# Editing a nanobody against a PemK/MazF family toxin

The target is a type II toxin-antitoxin system PemK/MazF family toxin from an unclassified Bifidobacterium.

Target sequence: MVMQFFKGDVICTDFHPPKGHEQTKRRYAVVISNDDFNKECNLQIVCPISNGNNGFPLHFNIEDSLLNGHDAKYGKVSGFVQVEQMKSFDLNARDTEYIGRLSPVMMRRLTSAALSCLY

Starting nanobody, numbered sequentially along its chain: QVQLVQSGGGLVQAGGSLRLSCAASVRNFSNFFVGWYRQAPGKQRELVADIKRDGLTRYADSGKGRFTISRDNAKNTVYLQMNRLKPEDTAVYYCHAADYGENGESAWGQGTQVTVSS

Predicted structure:
Amino acid sequence: MVMQFFKGDVICTDFHPPKGHEQTKRRYAVVISNDDFNKECNLQIVCPISNGNNGFPLHFNIEDSLLNGHDAKYGKVSGFVQVEQMKSFDLNARDTEYIGRLSPVMMRRLTSAALSCLY
Amino acid sequence: QVQLVQSGGGLVQAGGSLRLSCAASVRNFSNFFVGWYRQAPGKQRELVADIKRDGLTRYADSGKGRFTISRDNAKNTVYLQMNRLKPEDTAVYYCHAADYGENGESAWGQGTQVTVSS
């Protein structure tokens, strides 16, 4: 069964294919694309979660917005959603794991920030 | 405004079963993402299972194969059936329902204690 991903999902996936015998680089990310897009295009637009700059307007500190705790297997989900680093991925074609969800308040903030990149 | 009232739970012997309920006060409940979460003392709240507006379900590894999430949109209710309970399942269980639309609402249920004795 093909896994479905929805706006607001926090996922863990490989961001870069390995070169030779190199290990894949897994990162946490949030799905910001809406569910109609996700379904119709079989693609997801994601923003990585990483170390960020608290003063930078497109970096959003996760803080208490994650509805669930971290999975010990992958470490704690913490840091900043980096909206300017948004990427279009086929998450089903990658080794993607569903982790949890962000709060609706945070998702509205992230959506507004993504839109501001285009206006 | 959405309000969630939980029921079910209680004390059960290891190997037993419980069914948790989360009833919503809104007309458009079918538009909501609903999840069950649990928090044991001294631990972070963790996802147990969620169910999407289209009925698709996802489960955390801790309860996969033992727990079943379901929804009855006619009754504005989401259920968590928990089978073959273990002492490690002891926690306060919370439902969370959210409409992620532009003006959507969200809420947490009040919490339901589940205690599994060995």
């Amino acid at each position: 069964m093909v896994m479905q991903f929805f706006k607001g999902d926090v996922i863990c996936t490989d961001f870069h294919p390995p070169k030779g015998h190199e290990q894949t680089k897994r990162r946490y990310a949030v799905v910001i694309s809406n569910d109609d897009f996700n379904k119709e295009c079989n693609l997801q637009i994601v923003c990585p979660i990483s170390n960020g700059n608290n003063g930078f307007p497109l970096h959003f500190n996760i803080e208490d917005s994650l509805l669930n705790g971290h999975d010990a297997k992958y470490g704690k989900v913490s840091g900043f959603v980096q909206v300017e680093q948004m990427k279009s991925f086929d998450l089903n074609a990658r080794d993607t794991e569903y982790i949890g969800r962000l709060s609706p308040v945070m998702m509205r903030r992230l959506t507004s920030a993504a839109l501001s990149c285009l206006y | 405004q959405v309000q969630l009232v939980q029921s079910g739970g209680g004390l059960v012997q290891a190997g037993g079963s419980l069914r948790l309920s989360c009833a919503a006060s809104v007309r458009n409940f079918s538009n909501f993402f609903v999840g069950w979460y649990r928090q044991a003392p001294g631990k972070q709240r963790e996802l147990v299972a969620d169910i999407k507006r289209d009925g698709l379900t996802r489960y955390a590894d801790s309860g996969k194969g033992r727990f079943t999430i379901s929804r009855d949109n006619a009754k504005n209710t989401v259920y968590l059936q928990m089978n073959r309970l273990k002492p490690e399942d002891t926690a306060v269980y919370y439902c969370h329902a959210a409409d992620y639309g532009e003006n959507g609402e969200s809420a947490w249920g009040q919490g339901t204690q589940v205690t599994v004795s060995s």

All structures and effects on binding here are computed, not measured.

## 1. Mutant E102K

Problem: With E102K in CDR3, would you call the nanobody a stronger or weaker binder?

Solution: Neither; predicted binding is comparable to before. Glutamate and lysine both only graze target R108, which probably explains why reversing the charge matters so little. The starting design remains the running best.

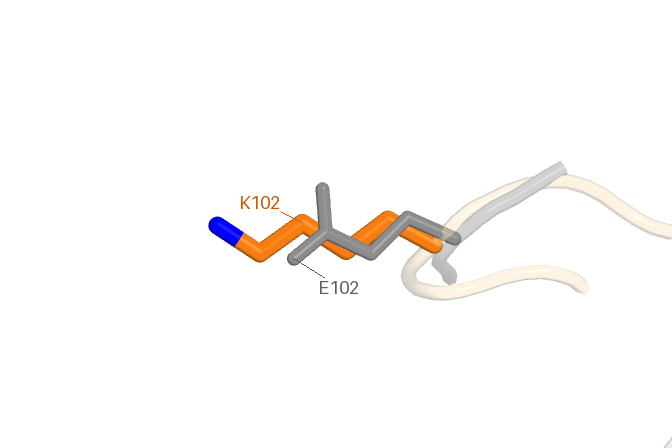
E102K, with the old side chain gray and the new one orange; target residues, blue in the close-ups, are too distant to appear here. Each close-up shows one of several predicted models, with close polar atoms joined by dashes; the text counts only contacts that most of the models share.

## 2. Mutant Y100V, G104D

Problem: What is your best estimate: do Y100V and G104D, both in CDR3, strengthen, weaken or preserve binding?

Solution: They weaken it, by this prediction, and are dropped. Binder Y100 lies against target R101, P104 and M107 and hydrogen-bonds to R101 and the L102 backbone; valine keeps only P104. The new aspartate meets target V105, and the pose shifts. Losing tyrosine is a plausible cause, but neither edit is isolated.

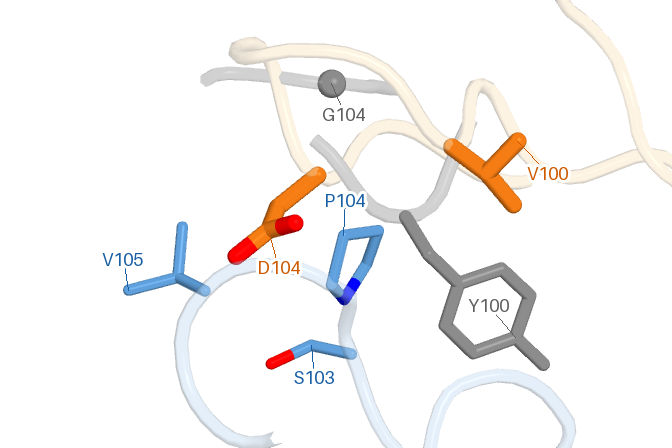
Y100V and G104D near target S103, P104 and V105, with the old binder laid onto the new pose.

## 3. Mutant Y100F, E102Y

Problem: Does pairing Y100F with E102Y leave binding unchanged?

Solution: No, predicted binding falls sharply, and neither edit is kept. The nanobody can no longer be placed reliably, so there are no new contacts to read. Phenylalanine lacks tyrosine's hydrogen-bonding hydroxyl, which may matter, though the added bulk at binder position 102 could also contribute.

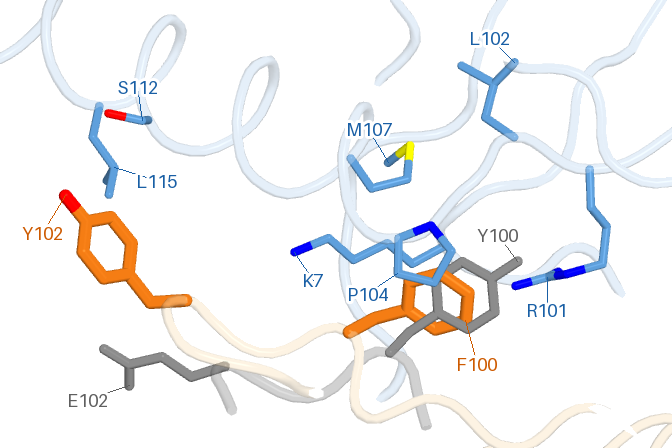
Y100F and E102Y, with target residues including R101, L102, P104 and M107.

## 4. Mutant L56V

Problem: What's the verdict on L56V in CDR2?

Solution: Favourable: predicted binding improves, and this mutant becomes the running best. Leucine touches target Q4 and F6, while the shorter valine touches only F6 in this model. Hydrogen bonds from binder R45 to target G69 and binder D50 to target Y98 also disappear, so the contacts do not explain the gain.

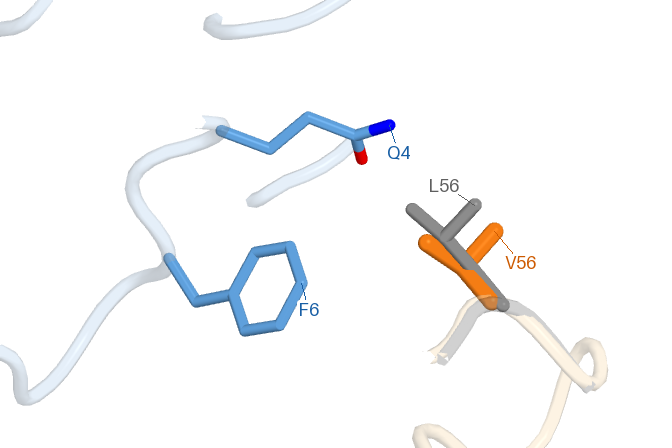
L56V beside target Q4 and F6, with the old binder laid onto the new pose.

## 5. Mutant A98M, D99P

Problem: If A98M and D99P are made in CDR3, is the result a stronger or weaker binder?

Solution: Far weaker, the model predicts, with no dependable pose; both are discarded. Binder A98 rests against target P104, which binder D99 only brushes. Methionine may crowd that spot, or proline may distort the loop, and this mutant cannot tell us which.

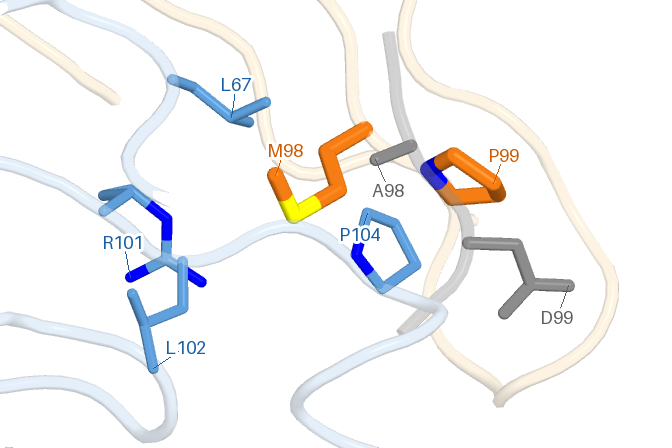
A98M and D99P with target L67, R101, L102 and P104.

## 6. Mutant F33I

Problem: Would you estimate that F33I in CDR1 strengthens, weakens or preserves binding?

Solution: It weakens it, by the computed estimate, so F33 stays. Isoleucine still contacts target F6 and R101. However, binder Y100 loses its hydrogen bond to target R101, while the binder's N103 backbone gains one to target R108. Isoleucine's branching close to the backbone may disturb the fit around R101.

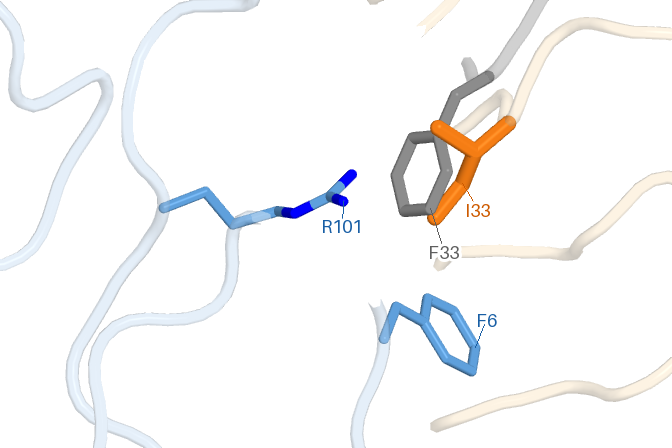
F33I with target F6 and R101.

## 7. Mutant R58L

Problem: Does R58L in CDR2 leave binding unchanged?

Solution: No, modelled binding goes down, and R58 is retained. Arginine forms a salt bridge with target D9, hydrogen-bonds to the Q4 backbone and lies against F6 and Y98. Leucine keeps only Y98, and the nanobody shifts. Binder K52 takes over the pairing with target D9, apparently without making up the loss.

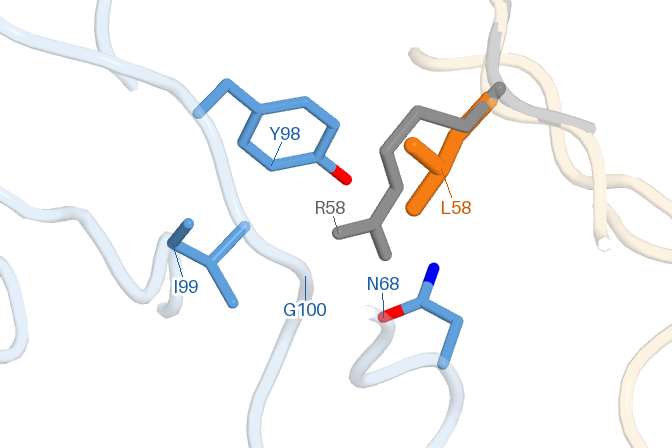
R58L near target N68, Y98, I99 and G100, with the old binder laid onto the new pose.

## 8. Mutant K52Q

Problem: What's your verdict on K52Q in CDR2?

Solution: Favourable: computed binding improves, and Q52 joins V56 in the running best. Glutamine keeps lysine's contact with target F6 but gives up a salt bridge to target D35. Elsewhere, binder R45 gains a hydrogen bond to the target's L67 backbone, and binder F33 leaves F6. Removing a positive charge near target R101 may help, though the contacts do not settle this.

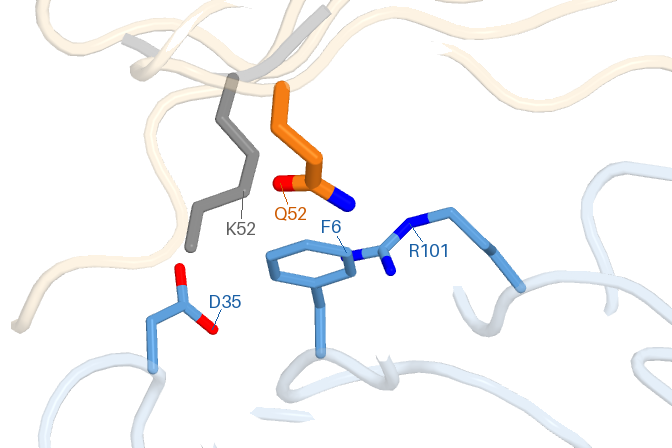
K52Q with target F6, D35 and R101.

## 9. Mutant Y100I

Problem: Would you expect Y100I to make a stronger or weaker binder?

Solution: Much weaker in the prediction, so it is set aside. The model finds no convincing placement. Isoleucine is hydrophobic, but presumably cannot replace both the ring's broad contact with target R101, P104 and M107 and the hydrogen bond to the L102 backbone.

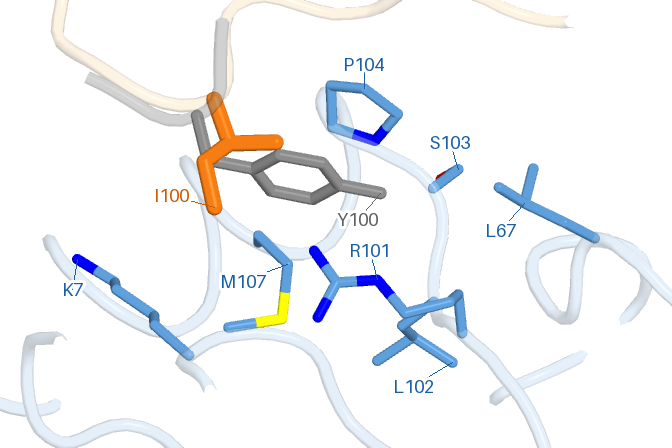
Y100I, with target residues including R101, L102, P104 and M107.

## 10. Mutant Y100E

Problem: By your estimate, does Y100E strengthen, weaken or preserve binding?

Solution: It greatly weakens predicted binding and is not kept. Glutamate forms a salt bridge with target R101 and still meets P104, but loses M107 and the L102 hydrogen bond. The pose moves, and binder R45 and W108 let go of target L67. A complementary charge seems a poor substitute for tyrosine's fit.

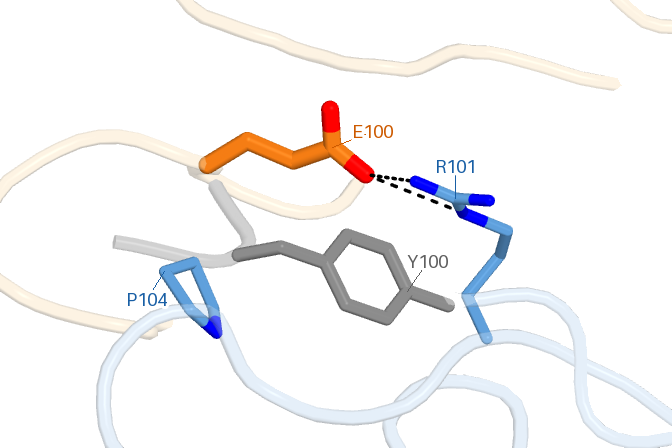
Y100E with target R101 and P104, the old binder laid onto the new pose.

## 11. Mutant Y100Q

Problem: Is binding unchanged by Y100Q?

Solution: No, predicted binding drops steeply, and tyrosine stays. Glutamine can form hydrogen bonds, yet no trustworthy pose emerges. Polarity alone appears insufficient without a ring to cover target R101, P104 and M107.

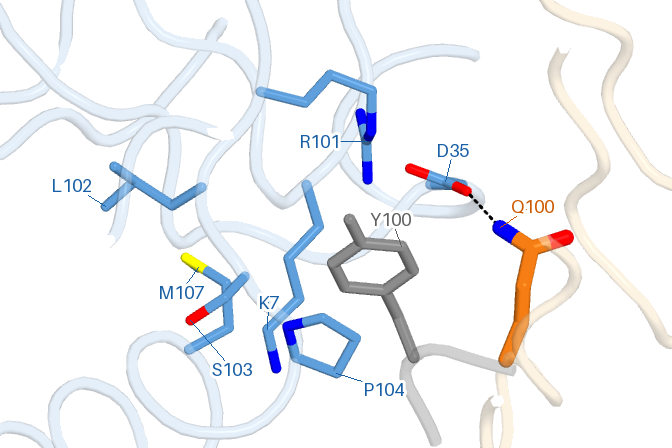
Y100Q, with target residues including K7, R101, P104 and M107.

## 12. Mutant V56E

Problem: How would you judge V56E in CDR2?

Solution: Unfavourable, with weaker predicted binding, so valine remains. In the running best it touches both target Q4 and F6, whereas glutamate keeps only Q4. A charged side chain is probably a poor neighbour for the F6 ring.

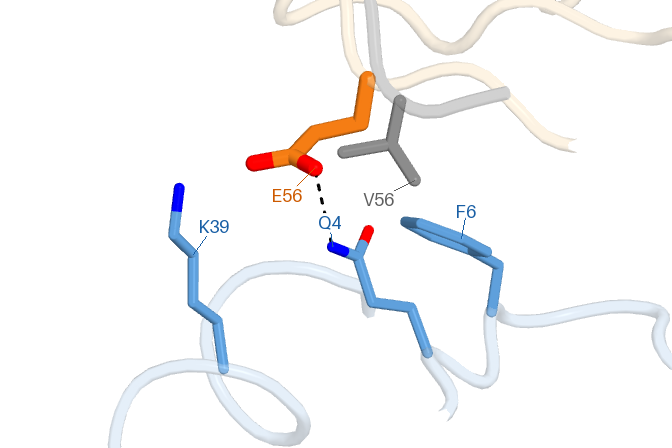
V56E with target Q4, F6 and K39.

## 13. Mutant R58H

Problem: If R58H is made, would you call the result stronger or weaker?

Solution: Far weaker, as modelled, and the running best stands. Histidine keeps target Y98 but loses F6, the D9 salt bridge and the hydrogen bonds to Q4 and Y98. Like leucine, it is shorter than arginine and is largely uncharged, suggesting that this position needs reach and positive charge.

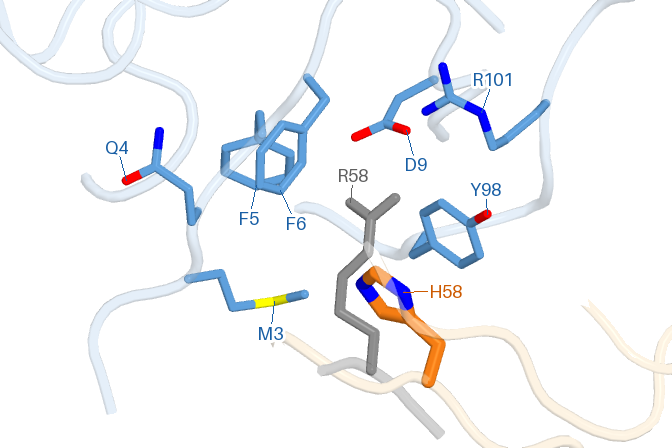
R58H, with target residues including Q4, F6, D9 and Y98.

## 14. Mutant F33L, G104A

Problem: What is your estimate for F33L in CDR1 with G104A in CDR3: is binding strengthened, weakened or preserved?

Solution: Strengthened, by this prediction, and both edits enter the running best. Leucine touches target F6 and R101, where phenylalanine has been reaching only R101. Alanine nestles against target P104, V105 and R108, where glycine offers a backbone hydrogen bond to R108. The binder's E102 backbone now bonds to that arginine, and binder Q52 to target D35. Closer packing plausibly helps, but neither edit can take the credit alone.

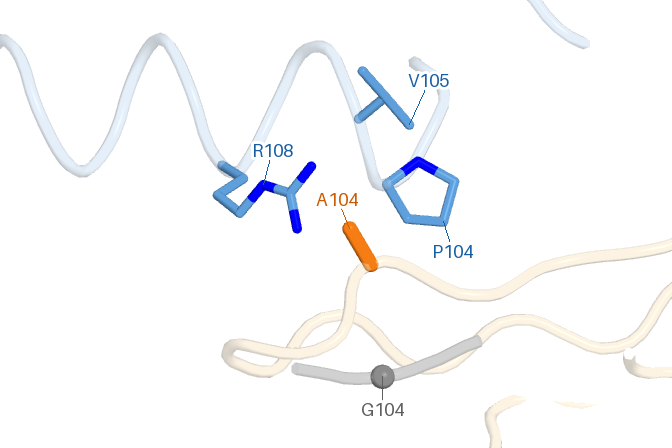
G104A with target P104, V105 and R108.

## 15. Mutant A98Y

Problem: Does A98Y in CDR3 leave binding as it is?

Solution: No, computed binding goes far down, and alanine stays. Alanine touches only target P104; tyrosine adds L67, R101, L102 and S103, with a hydrogen bond to the L102 backbone. But binder Y100 loses its packing against target R101, and binder R45 and H96 lose target L67. The large ring seems to gain its contacts at its neighbours' expense.

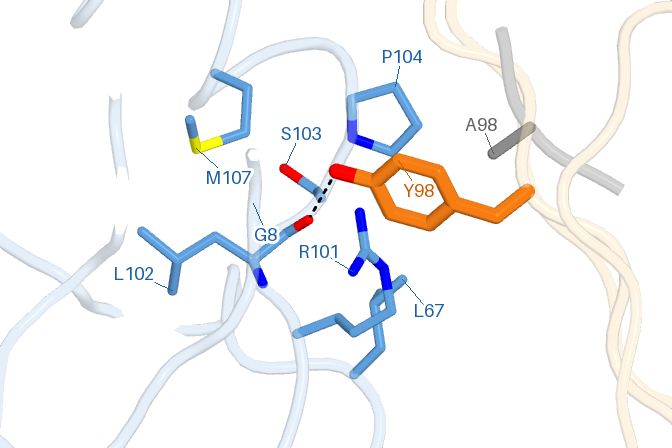
A98Y, with target residues including L67, R101, L102 and P104.

## 16. Mutant V56T

Problem: What's the verdict on V56T?

Solution: Neutral. Predicted binding is about the same, and the running best keeps valine. Threonine has a similar branched shape and likewise touches target Q4 and F6, so its hydroxyl appears to be tolerated.

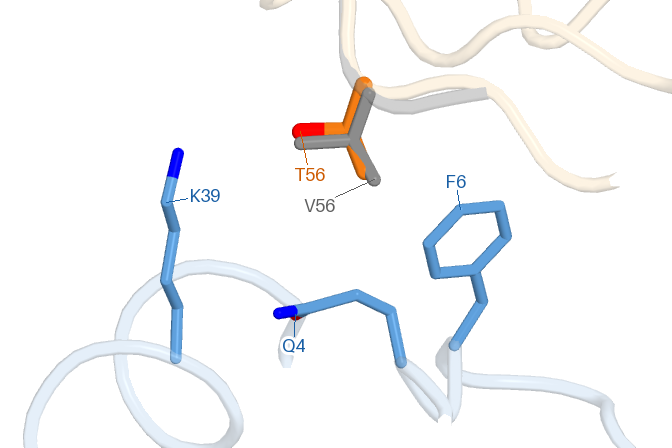
V56T with target Q4, F6 and K39.

## What this target wants from a binder

The overall best design carries F33L, K52Q, L56V and G104A. It is predicted to bind far better than the start, with a confidently modelled interface.

Final sequence: QVQLVQSGGGLVQAGGSLRLSCAASVRNFSNFLVGWYRQAPGKQRELVADIQRDGVTRYADSGKGRFTISRDNAKNTVYLQMNRLKPEDTAVYYCHAADYGENAESAWGQGTQVTVSS

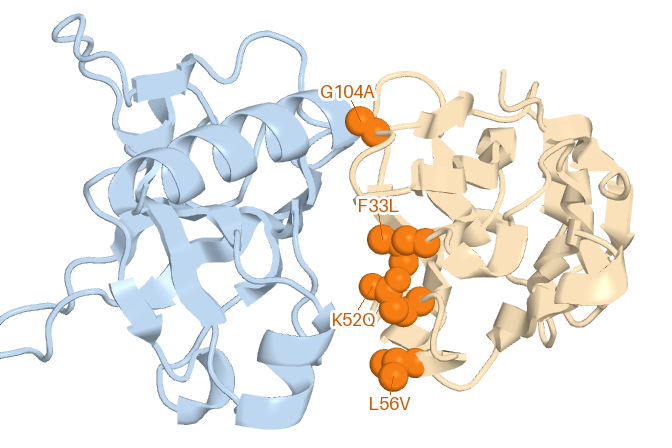
The final complex, with the target pale blue, the binder pale orange and the side chains that differ from the start as orange spheres.

The predictions favor keeping two anchors on the binder. Y100 covers target R101, P104 and M107 while hydrogen-bonding to R101 and the L102 backbone. R58 pairs with target D9 and spans Q4, F6 and Y98. Every mutant replacing either fares worse.

Around target F6, they favor modest side chains: valine or threonine at binder position 56, and neutral glutamine over lysine at 52. Leucine at 33 is favored together with alanine at 104, which lies against the target helix bearing P104, V105 and R108. Binder position 98, facing the same helix, appears best left as alanine.

They disfavor bulk at binder position 98, glutamate at 56 and isoleucine at 33. Above all, they warn against new contacts, even salt bridges, that come at the cost of an anchor.